Designing a minibinder against an immunity protein from Laceyella

The target was an Immunity MXAN-0049 protein domain-containing protein from Laceyella, possibly just one domain of it: MKIWQLQSLLNEDFQSLQLVHFEQDYNKYFDKRFFEVEPMFEFWQPVEVYIIEEGKRKSDCPPFWGCSFALVFSERALGVLEDLVKEKVEALPLVHPEDNYWLIHILHAIDAVDYEKAIVETTESGRLIDFEKYAFSKEKVKGEHIFQVYLGDQVHPVVFVSDEFKHVVEANRLVGFEFIEVWDSEK

The starting design was a minibinder of 92 residues: RKFTDEDKKLTFRVLAESLIKALEEGEDDFYIAAQAKALVDNGYKSGLISPKAKELLEEVIKNKYPLSPETAEQLKEVLKEETKQLEKRYSR

The predicted pose of the binder on its target:
Amino acid sequence: MKIWQLQSLLNEDFQSLQLVHFEQDYNKYFDKRFFEVEPMFEFWQPVEVYIIEEGKRKSDCPPFWGCSFALVFSERALGVLEDLVKEKVEALPLVHPEDNYWLIHILHAIDAVDYEKAIVETTESGRLIDFEKYAFSKEKVKGEHIFQVYLGDQVHPVVFVSDEFKHVVEANRLVGFEFIEVWDSEK
Amino acid sequence: RKFTDEDKKLTFRVLAESLIKALEEGEDDFYIAAQAKALVDNGYKSGLISPKAKELLEEVIKNKYPLSPETAEQLKEVLKEETKQLEKRYSR
């Protein structure tokens, strides 16, 4: 089985999103809580967005200006992917007059790094900072479709997805997703 | 709606202030790296950050955190100055 890094496809003919009330909504919602796995929906009020470069192609996973760390699904993408992401993410509404978009906050981080096979960069103090080579526990990632992992005691910000997730995106012709292979259990 | 020069400058200021706060509070390395990436994506492409600030931010983005105390202090000072200049020009 393969694990893929998921991100918005950049440098394309796709539209991007931006917050209408950037300072207000960024400061209210886009702090360290977004990088943690605690639900935000009880605090979330619908957040207004607008489309940058309206003449460009619509994306099912648009870049989010100022919030490039954030994953966004179109209404269609969320509907198609629901069975793979339910209970593992929360979809926070982004309000636009013509199209519905959803900020995807991952609520699922697993202790799945295989430290015997992974190559992890560390500081001189021993703090774990990033991967040079990914390796996961097959048993812990089996049946997982969207997740983050703990790297030491912190949630690593990369969003990982399964082959099934990638297949559903491709089979339904969703556009604007980028998949980067990071690990193969058979290698 | 158009993404105006005012929107770009506001976005840069808010992101810079957020990163300064995270550095001062000793926040999670991954959170700091994500904030630095957002700032580079918005500020450098818009011509709003200096080459020096971009260089320092790219060290953070590559997960070279914790930054040396000297580099962290230089980055905070540069961002504070750039933020002050933007605020003075657009105080309305």
């Amino acid at each position: 089985m393969k694990i893929w890094q998921l991100q918005s496809l950049l440098n394309e003919d796709f539209q991007s999103l931006q917050l209408v009330h950037f300072e207000q909504d960024y400061n209210k919602y886009f702090d360290k809580r977004f990088f943690e796995v605690e639900p935000m929906f009880e605090f979330w009020q619908p957040v207004e967005v607008y489309i940058i470069e309206e003449g460009k192609r619509k994306s099912d996973c648009p870049p989010f200006w100022g919030c490039s760390f954030a994953l966004v699904f179109s209404e269609r993408a969320l509907g198609v992917l629901e069975d793979l992401v339910k209970e593992k993410v929360e979809a926070l509404p982004l309000v636009h007059p013509e199209d519905n978009y959803w900020l995807i906050h991952i609520l699922h981080a697993i202790d799945a790094v295989d430290y015997e096979k992974a190559i992890v960069e560390t500081t001189e103090s021993g703090r774990l900072i990033d991967f040079e080579k990914y390796a996961f526990s097959k048993e812990k990632v089996k049946g997982e479709h969207i997740f983050q992992v703990y790297l030491g005691d912190q949630v690593h910000p990369v969003v990982f997805v399964s082959d099934e997730f990638k297949h559903v995106v491709e089979a339904n012709r969703l556009v604007g997703f980028e998949f980067i292979e990071v690990w193969d259990s058979e290698k | 709606r158009k993404f105006t020069d005012e929107d770009k400058k506001l976005t840069f200021r808010v992101l810079a202030e957020s990163l300064i706060k995270a550095l001062e509070e000793g926040e999670d390395d991954f959170y700091i790296a994500a904030q630095a990436k957002a700032l580079v994506d918005n500020g450098y492409k818009s011509g709003l950050i200096s080459p020096k600030a971009k260089e320092l931010l790219e060290e953070v983005i590559k997960n070279k955190y914790p930054l040396s105390p000297e580099t962290a202090e230089q980055l905070k000072e540069v961002l504070k100055e750039e933020t002050k200049q933007l605020e003075k020009r657009y105080s309305r």

The site combined aromatic side chains of the target (Phe22, Tyr26, Phe35, Trp65 and Phe69) with charged ones (Glu23, Lys32 and Arg127). Binder helix 1 lay against target Phe22, Glu23 and Tyr26, while helix 2 ran from target Ile129 and Gln154, past Phe35, to the loop bearing Trp65, Gly66 and Ser68. The binder's N-terminal loop reached target Tyr50 and Ile52. All structures and changes in binding described here were computed, and none was measured. Each mutant was made from the incumbent, the best design up to that point, and compared with it.

1. Leu15Asp, Asp29Leu, Phe30Leu and Gln35Glu together gave a far poorer predicted binder, and the incumbent stayed. In helix 1, Leu15 had rested against target Phe22, Tyr26 and Gly66. In helix 2, Asp29 had formed a salt bridge with target Arg127, Phe30 had nestled among target Ile129, Gln154, Val155 and Pro157, and Gln35 had hydrogen-bonded to target Tyr26. The mutant could not be placed reliably on the target, so its contacts were unknown. Removing an ion pair and putting carboxylates beside aromatic rings were both plausible costs.

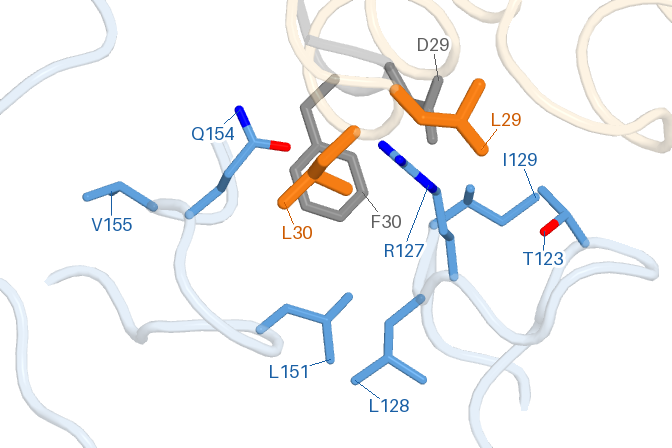
Phe30Leu and Asp29Leu near target Arg127, Ile129, Gln154 and Val155, with old side chains gray, new ones orange and target residues blue. These views use one predicted model apiece and draw its polar contacts as dashes; the text counts only contacts that most of the models share.

2. Asp5Glu left predicted binding about the same and was not kept. Neither side chain made a lasting contact from this position in helix 1, so lengthening it while keeping its charge probably changed little at the interface.

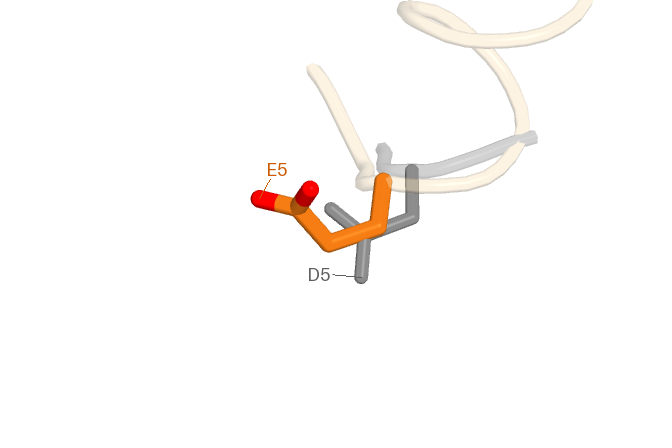
Asp5Glu, with no target residue near enough to be drawn.

3. The mutant with Leu10Lys and Gln35Tyr was a much poorer predicted binder and was discarded. Position 10 in helix 1 only grazed the target before and after. Tyr35 lay against target Phe35 in place of glutamine's hydrogen bond to target Tyr26, and binder Leu15, Phe30 and Tyr31 lost contact with target Phe22, Ile129 and Asp31, respectively. The bulky ring may have pushed the surfaces apart, although neither substitution was tested alone.

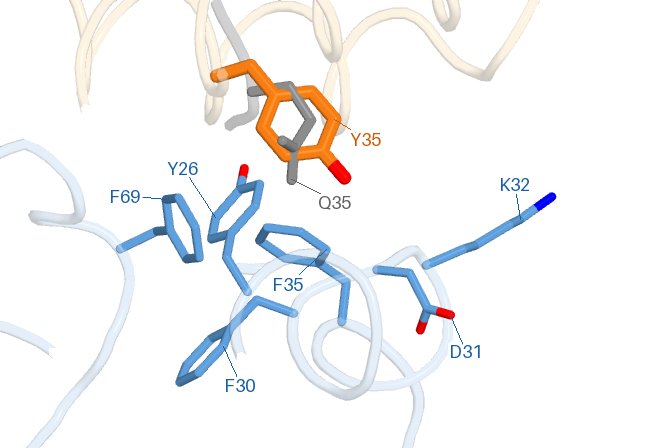
Gln35Tyr among target Tyr26, Asp31, Lys32 and Phe35.

4. Phe30Tyr made neither a better nor a poorer predicted binder, so phenylalanine stayed. Tyrosine kept the contact with target Gln154 but gave up those with Ile129, Val155 and Pro157. Its hydroxyl may have suited that nonpolar patch less well, yet the lost packing carried no evident cost.

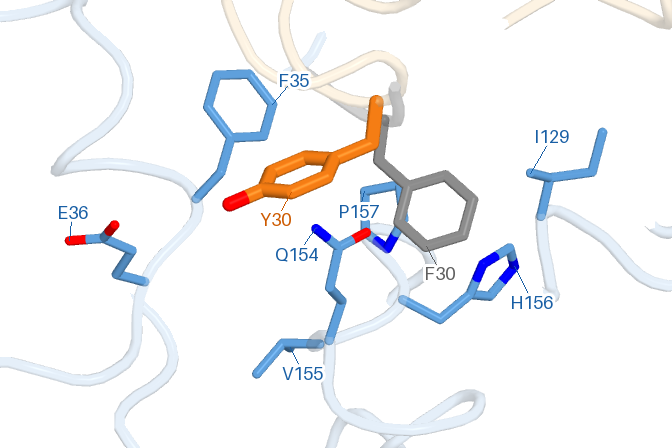
Phe30Tyr beside target Ile129, Gln154, Val155 and Pro157.

5. With Lys9Met and Lys37Glu, predicted binding was again about level, and neither was carried forward. Position 9 in helix 1 remained off the interface, and position 37 in helix 2 lost its faint contact with target Ser68. Binder Thr11 gained target Trp65, while binder Ala38 and Asn63 parted from target Phe69 and Ile129, and binder Asp41 lost its hydrogen bond to target Ser68. These shifts were either minor or offset one another.

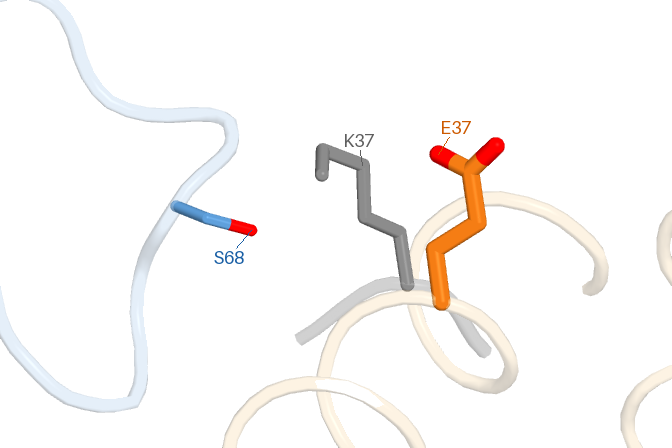
Lys37Glu and target Ser68.

6. Leu15Gly produced a predicted binder comparable to the incumbent and was not adopted. Leucine had covered target Phe22, Tyr26 and Gly66, whereas glycine only brushed Tyr26. Removing a hydrophobic side chain and putting glycine in a helix would usually be costly, and the contacts did not explain this tolerance.

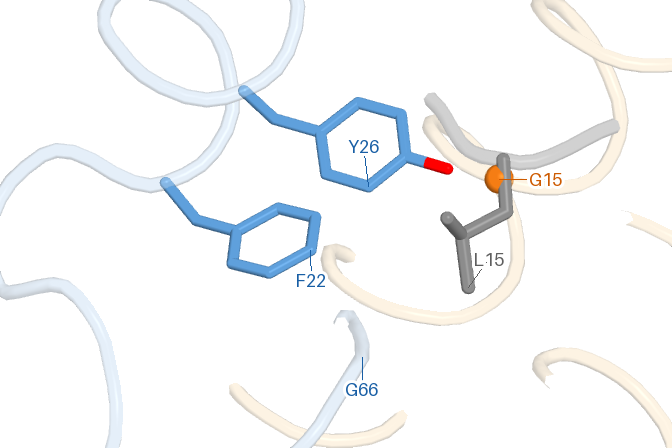
Leu15Gly facing target Phe22, Tyr26 and Gly66.

7. Lys37Ser made no appreciable difference to predicted binding, and the incumbent stood. The shorter serine lost lysine's marginal contact with target Ser68. The hydrogen bond from binder Thr11 to target Gln18 also disappeared, suggesting that it was dispensable.

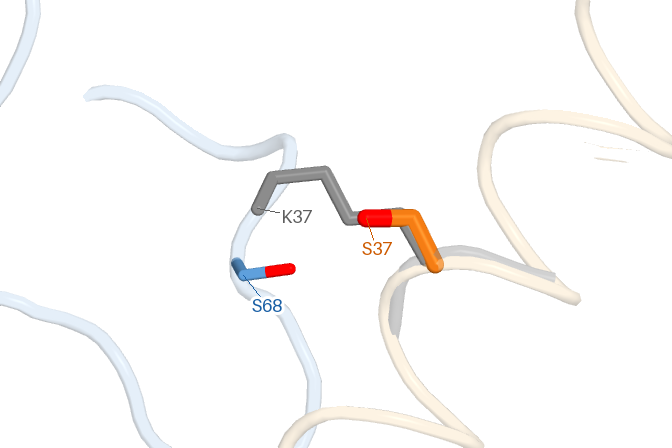
Lys37Ser and target Ser68.

8. Combining Asp7Asn, Leu10Tyr, Lys37Ser and Asn63Phe yielded a poorer predicted binder, which was dropped. In helix 1, glancing contacts became a hydrogen bond from Asn7 to target Tyr50 and packing of Tyr10 against target Glu23. In helix 3, however, Phe63 scarcely met target Ile129, on which asparagine had rested. Binder Arg1 also lost its backbone hydrogen bond to target Glu54, and binder Val14 left target Tyr26. Since Lys37Ser alone was neutral, the cost probably lay in the other substitutions or in the combination.

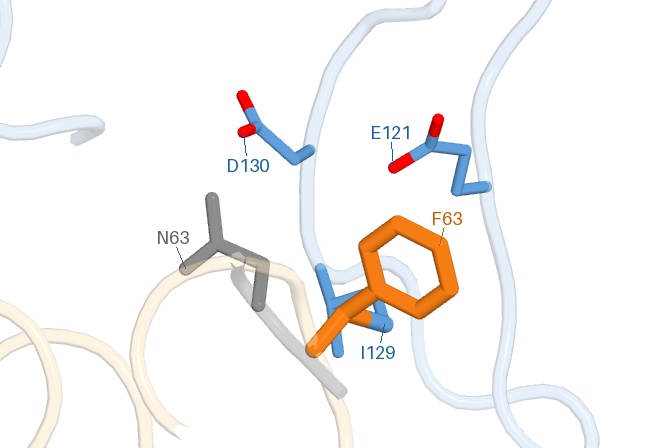
Asn63Phe near target Glu121, Ile129 and Asp130.

9. Phe3Ser, Tyr31Asn, Lys37His and Asp41Met made a far poorer predicted binder and were rejected. Phe3, in the N-terminal loop, had fitted against target Gln18, Tyr50, Ile52 and Trp65. In helix 2, Tyr31 had lain along target Asp31, Lys32 and Phe35, while Lys37 had grazed target Ser68 and Asp41 had hydrogen-bonded to it. No dependable model of the new complex emerged. Exchanging two aromatic rings for small polar groups was a likely cause, though the effects could not be separated.

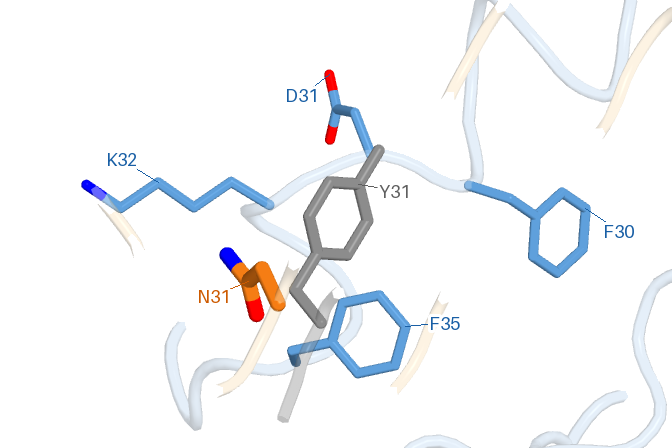
Tyr31Asn beside target Phe30, Asp31, Lys32 and Phe35.

10. The Phe3Val and Ala38Phe mutant was a poorer predicted binder and was set aside. Of the target residues around Phe3, valine retained only Ile52. In helix 2, Phe38 met target Phe69, as alanine had. Binder Arg1 gained a backbone hydrogen bond with target Glu53 and binder Thr11 reached target Trp65, but binder Leu15 left target Gly66 and the salt bridge to target Arg127 broke. Too little bulk at position 3, or too much at 38, could have been responsible.

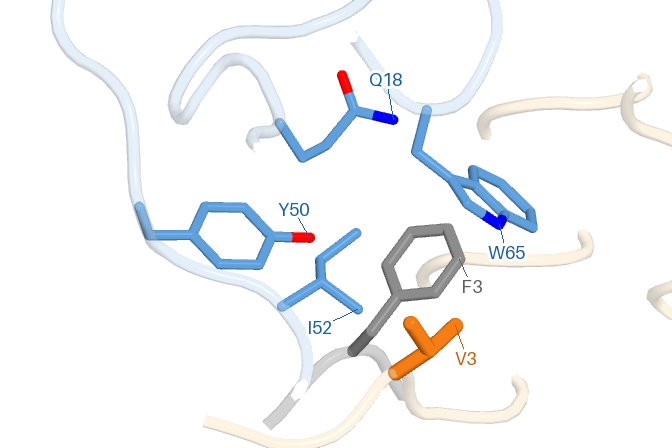
Phe3Val among target Gln18, Tyr50, Ile52 and Trp65.

11. Arg1Tyr, Leu15Tyr, Gln35Asn and Pro66Leu resulted in a much poorer predicted binder, leaving the incumbent in place. The loop residues kept their partners, Tyr1 with target Tyr50 and Glu54, and Leu66 with target Thr123. Asn35 still hydrogen-bonded to target Tyr26, and Tyr15 stayed against target Phe22 and Tyr26 while adding hydrogen bonds to the backbone of Trp65 and Gly66. Elsewhere, the binder lost its packing with target Phe69 and Ile129 and its hydrogen bond to Ser68. Mutant 5 had tolerated those same losses, so the contacts did not account for so large a drop.

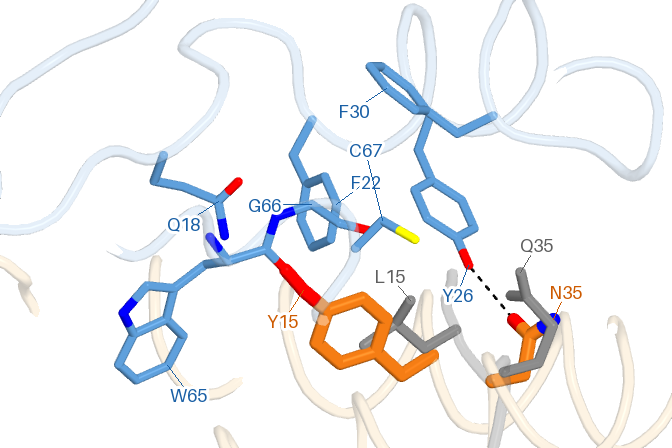
Leu15Tyr and Gln35Asn near target Phe22, Tyr26, Trp65 and Gly66.

12. Asp29Ser with Asn63Thr roughly matched the incumbent in predicted binding and was not retained. Ser29 gave up the salt bridge to target Arg127 and merely skimmed Gln154, and Thr63 barely reached target Ile129. New contacts may have compensated: binder Lys8 and Thr11 settled against target Trp65, and the backbone of binder Phe30 hydrogen-bonded to target Gln154.

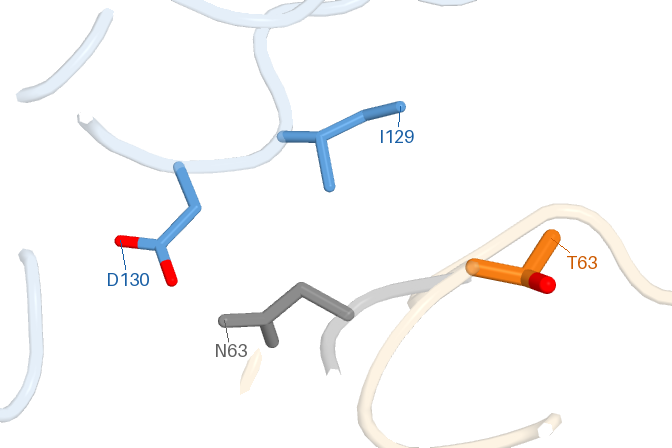
Asn63Thr beside target Ile129 and Asp130.

13. Leu10Val, Phe12Met, Glu25Lys and Thr71Lys together gave a better predicted binder, which became the incumbent. Val10 remained peripheral near target Glu23, and Met12 in helix 1 lightly touched target Trp65, where phenylalanine had made no lasting contact. Positions 25 and 71, in helices 1 and 4, stayed off the interface. Binder Thr11 and Leu48 now met target Trp65 and binder Asn42 packed against target Gly66, although binder Phe3 and Thr11 lost their contacts with target Gln18. A closer fit around the Trp65 loop may have helped, but no single substitution could be credited.

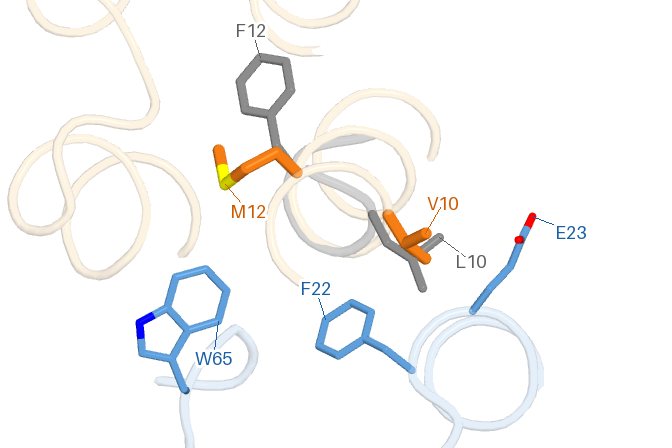
Leu10Val and Phe12Met with target Phe22, Glu23 and Trp65.

14. Adding Ala34Gly and Asn42Ala, both in helix 2, made a better predicted binder, and both were carried forward. Ala34 had packed against target Phe35 and Phe69, which glycine only grazed. Ala42 kept target Trp65 but lost asparagine's packing and hydrogen bond at the Gly66 backbone. Binder Lys45 and Ser46 replaced Leu48 against target Trp65, and binder Thr11 regained its hydrogen bond to target Gln18. Smaller side chains may have let the helix settle more favorably, and alanine also suits a helix better than asparagine does.

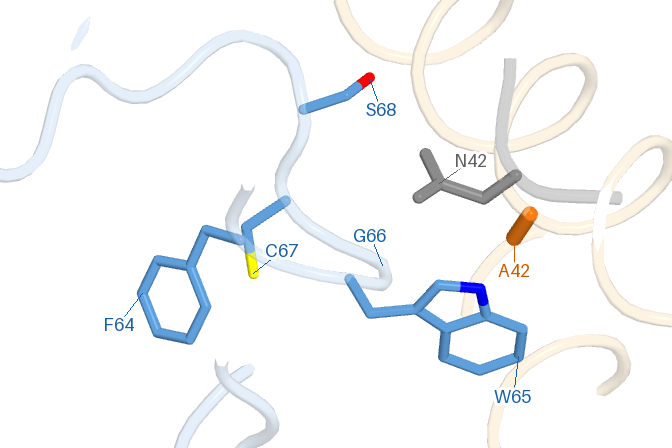
Asn42Ala beside target Trp65, Gly66 and Ser68.

15. With Lys37Glu alone, the mutant was a better predicted binder and replaced the incumbent. Glutamate, like lysine, only brushed target Ser68. Binder Phe3 regained target Gln18, while binder Asp7 and Asp41 lost hydrogen bonds to target Tyr50 and Ser68, so the contacts offered no clear explanation. This substitution had been neutral alongside Lys9Met, as had Lys37Ser alone, suggesting that its benefit depended on the surrounding sequence.

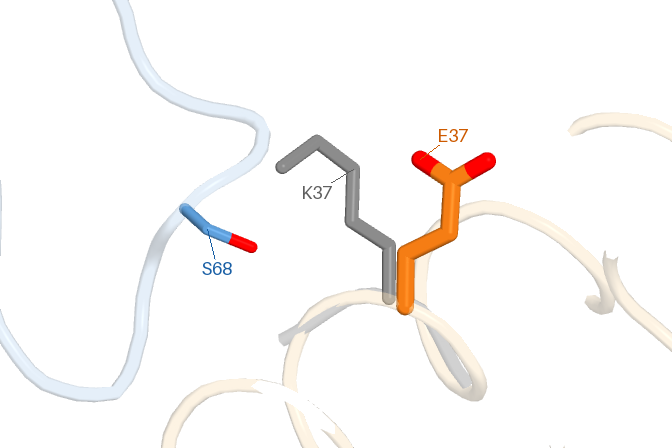
Lys37Glu shown with target Ser68.

The best design overall was mutant 15, a far better predicted binder than the start. It carried Leu10Val, Phe12Met, Glu25Lys, Ala34Gly, Lys37Glu, Asn42Ala and Thr71Lys: RKFTDEDKKVTMRVLAESLIKALEKGEDDFYIAGQAEALVDAGYKSGLISPKAKELLEEVIKNKYPLSPEKAEQLKEVLKEETKQLEKRYSR

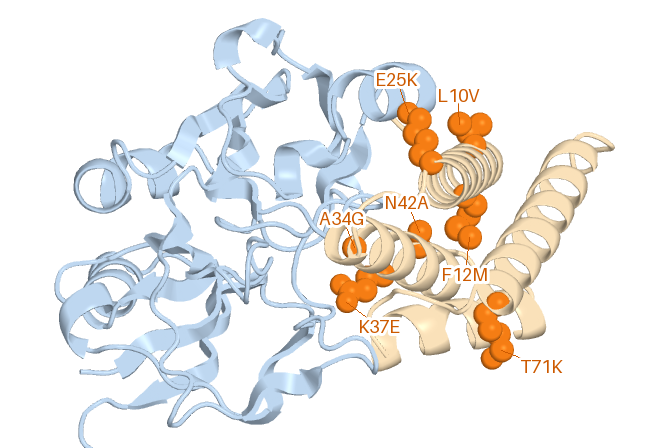
The final complex, with the target pale blue, the binder pale orange and side chains that differ from the start as orange spheres.

The predictions favored a binder that surrounded target Trp65, finally through binder Phe3, Lys8, Thr11, Ala42, Lys45 and Ser46. They favored small residues at binder positions 34, 38 and 42, aromatic rings at 3 and 31, and glutamine at 35 to hydrogen-bond with target Tyr26. Every mutant that shrank those rings, replaced Gln35 or enlarged Ala38 was a poorer predicted binder, which argued for avoiding such substitutions, although none was tested alone. Glutamate at binder position 37 helped only in the later sequence.

Nonpolar binder Val14 and Leu15 covered target Phe22 and Tyr26, binder Phe30 lay by target Val155, and binder Arg13, Glu27 and Asp29 paired with target Glu23, Lys32 and Arg127. Of these binder positions, 15, 29 and 30 each tolerated a substitution that removed contacts. Overall, the predictions appeared to reward the fit of helix 2 and the packing around target Trp65 more than added bulk or extra hydrogen bonds.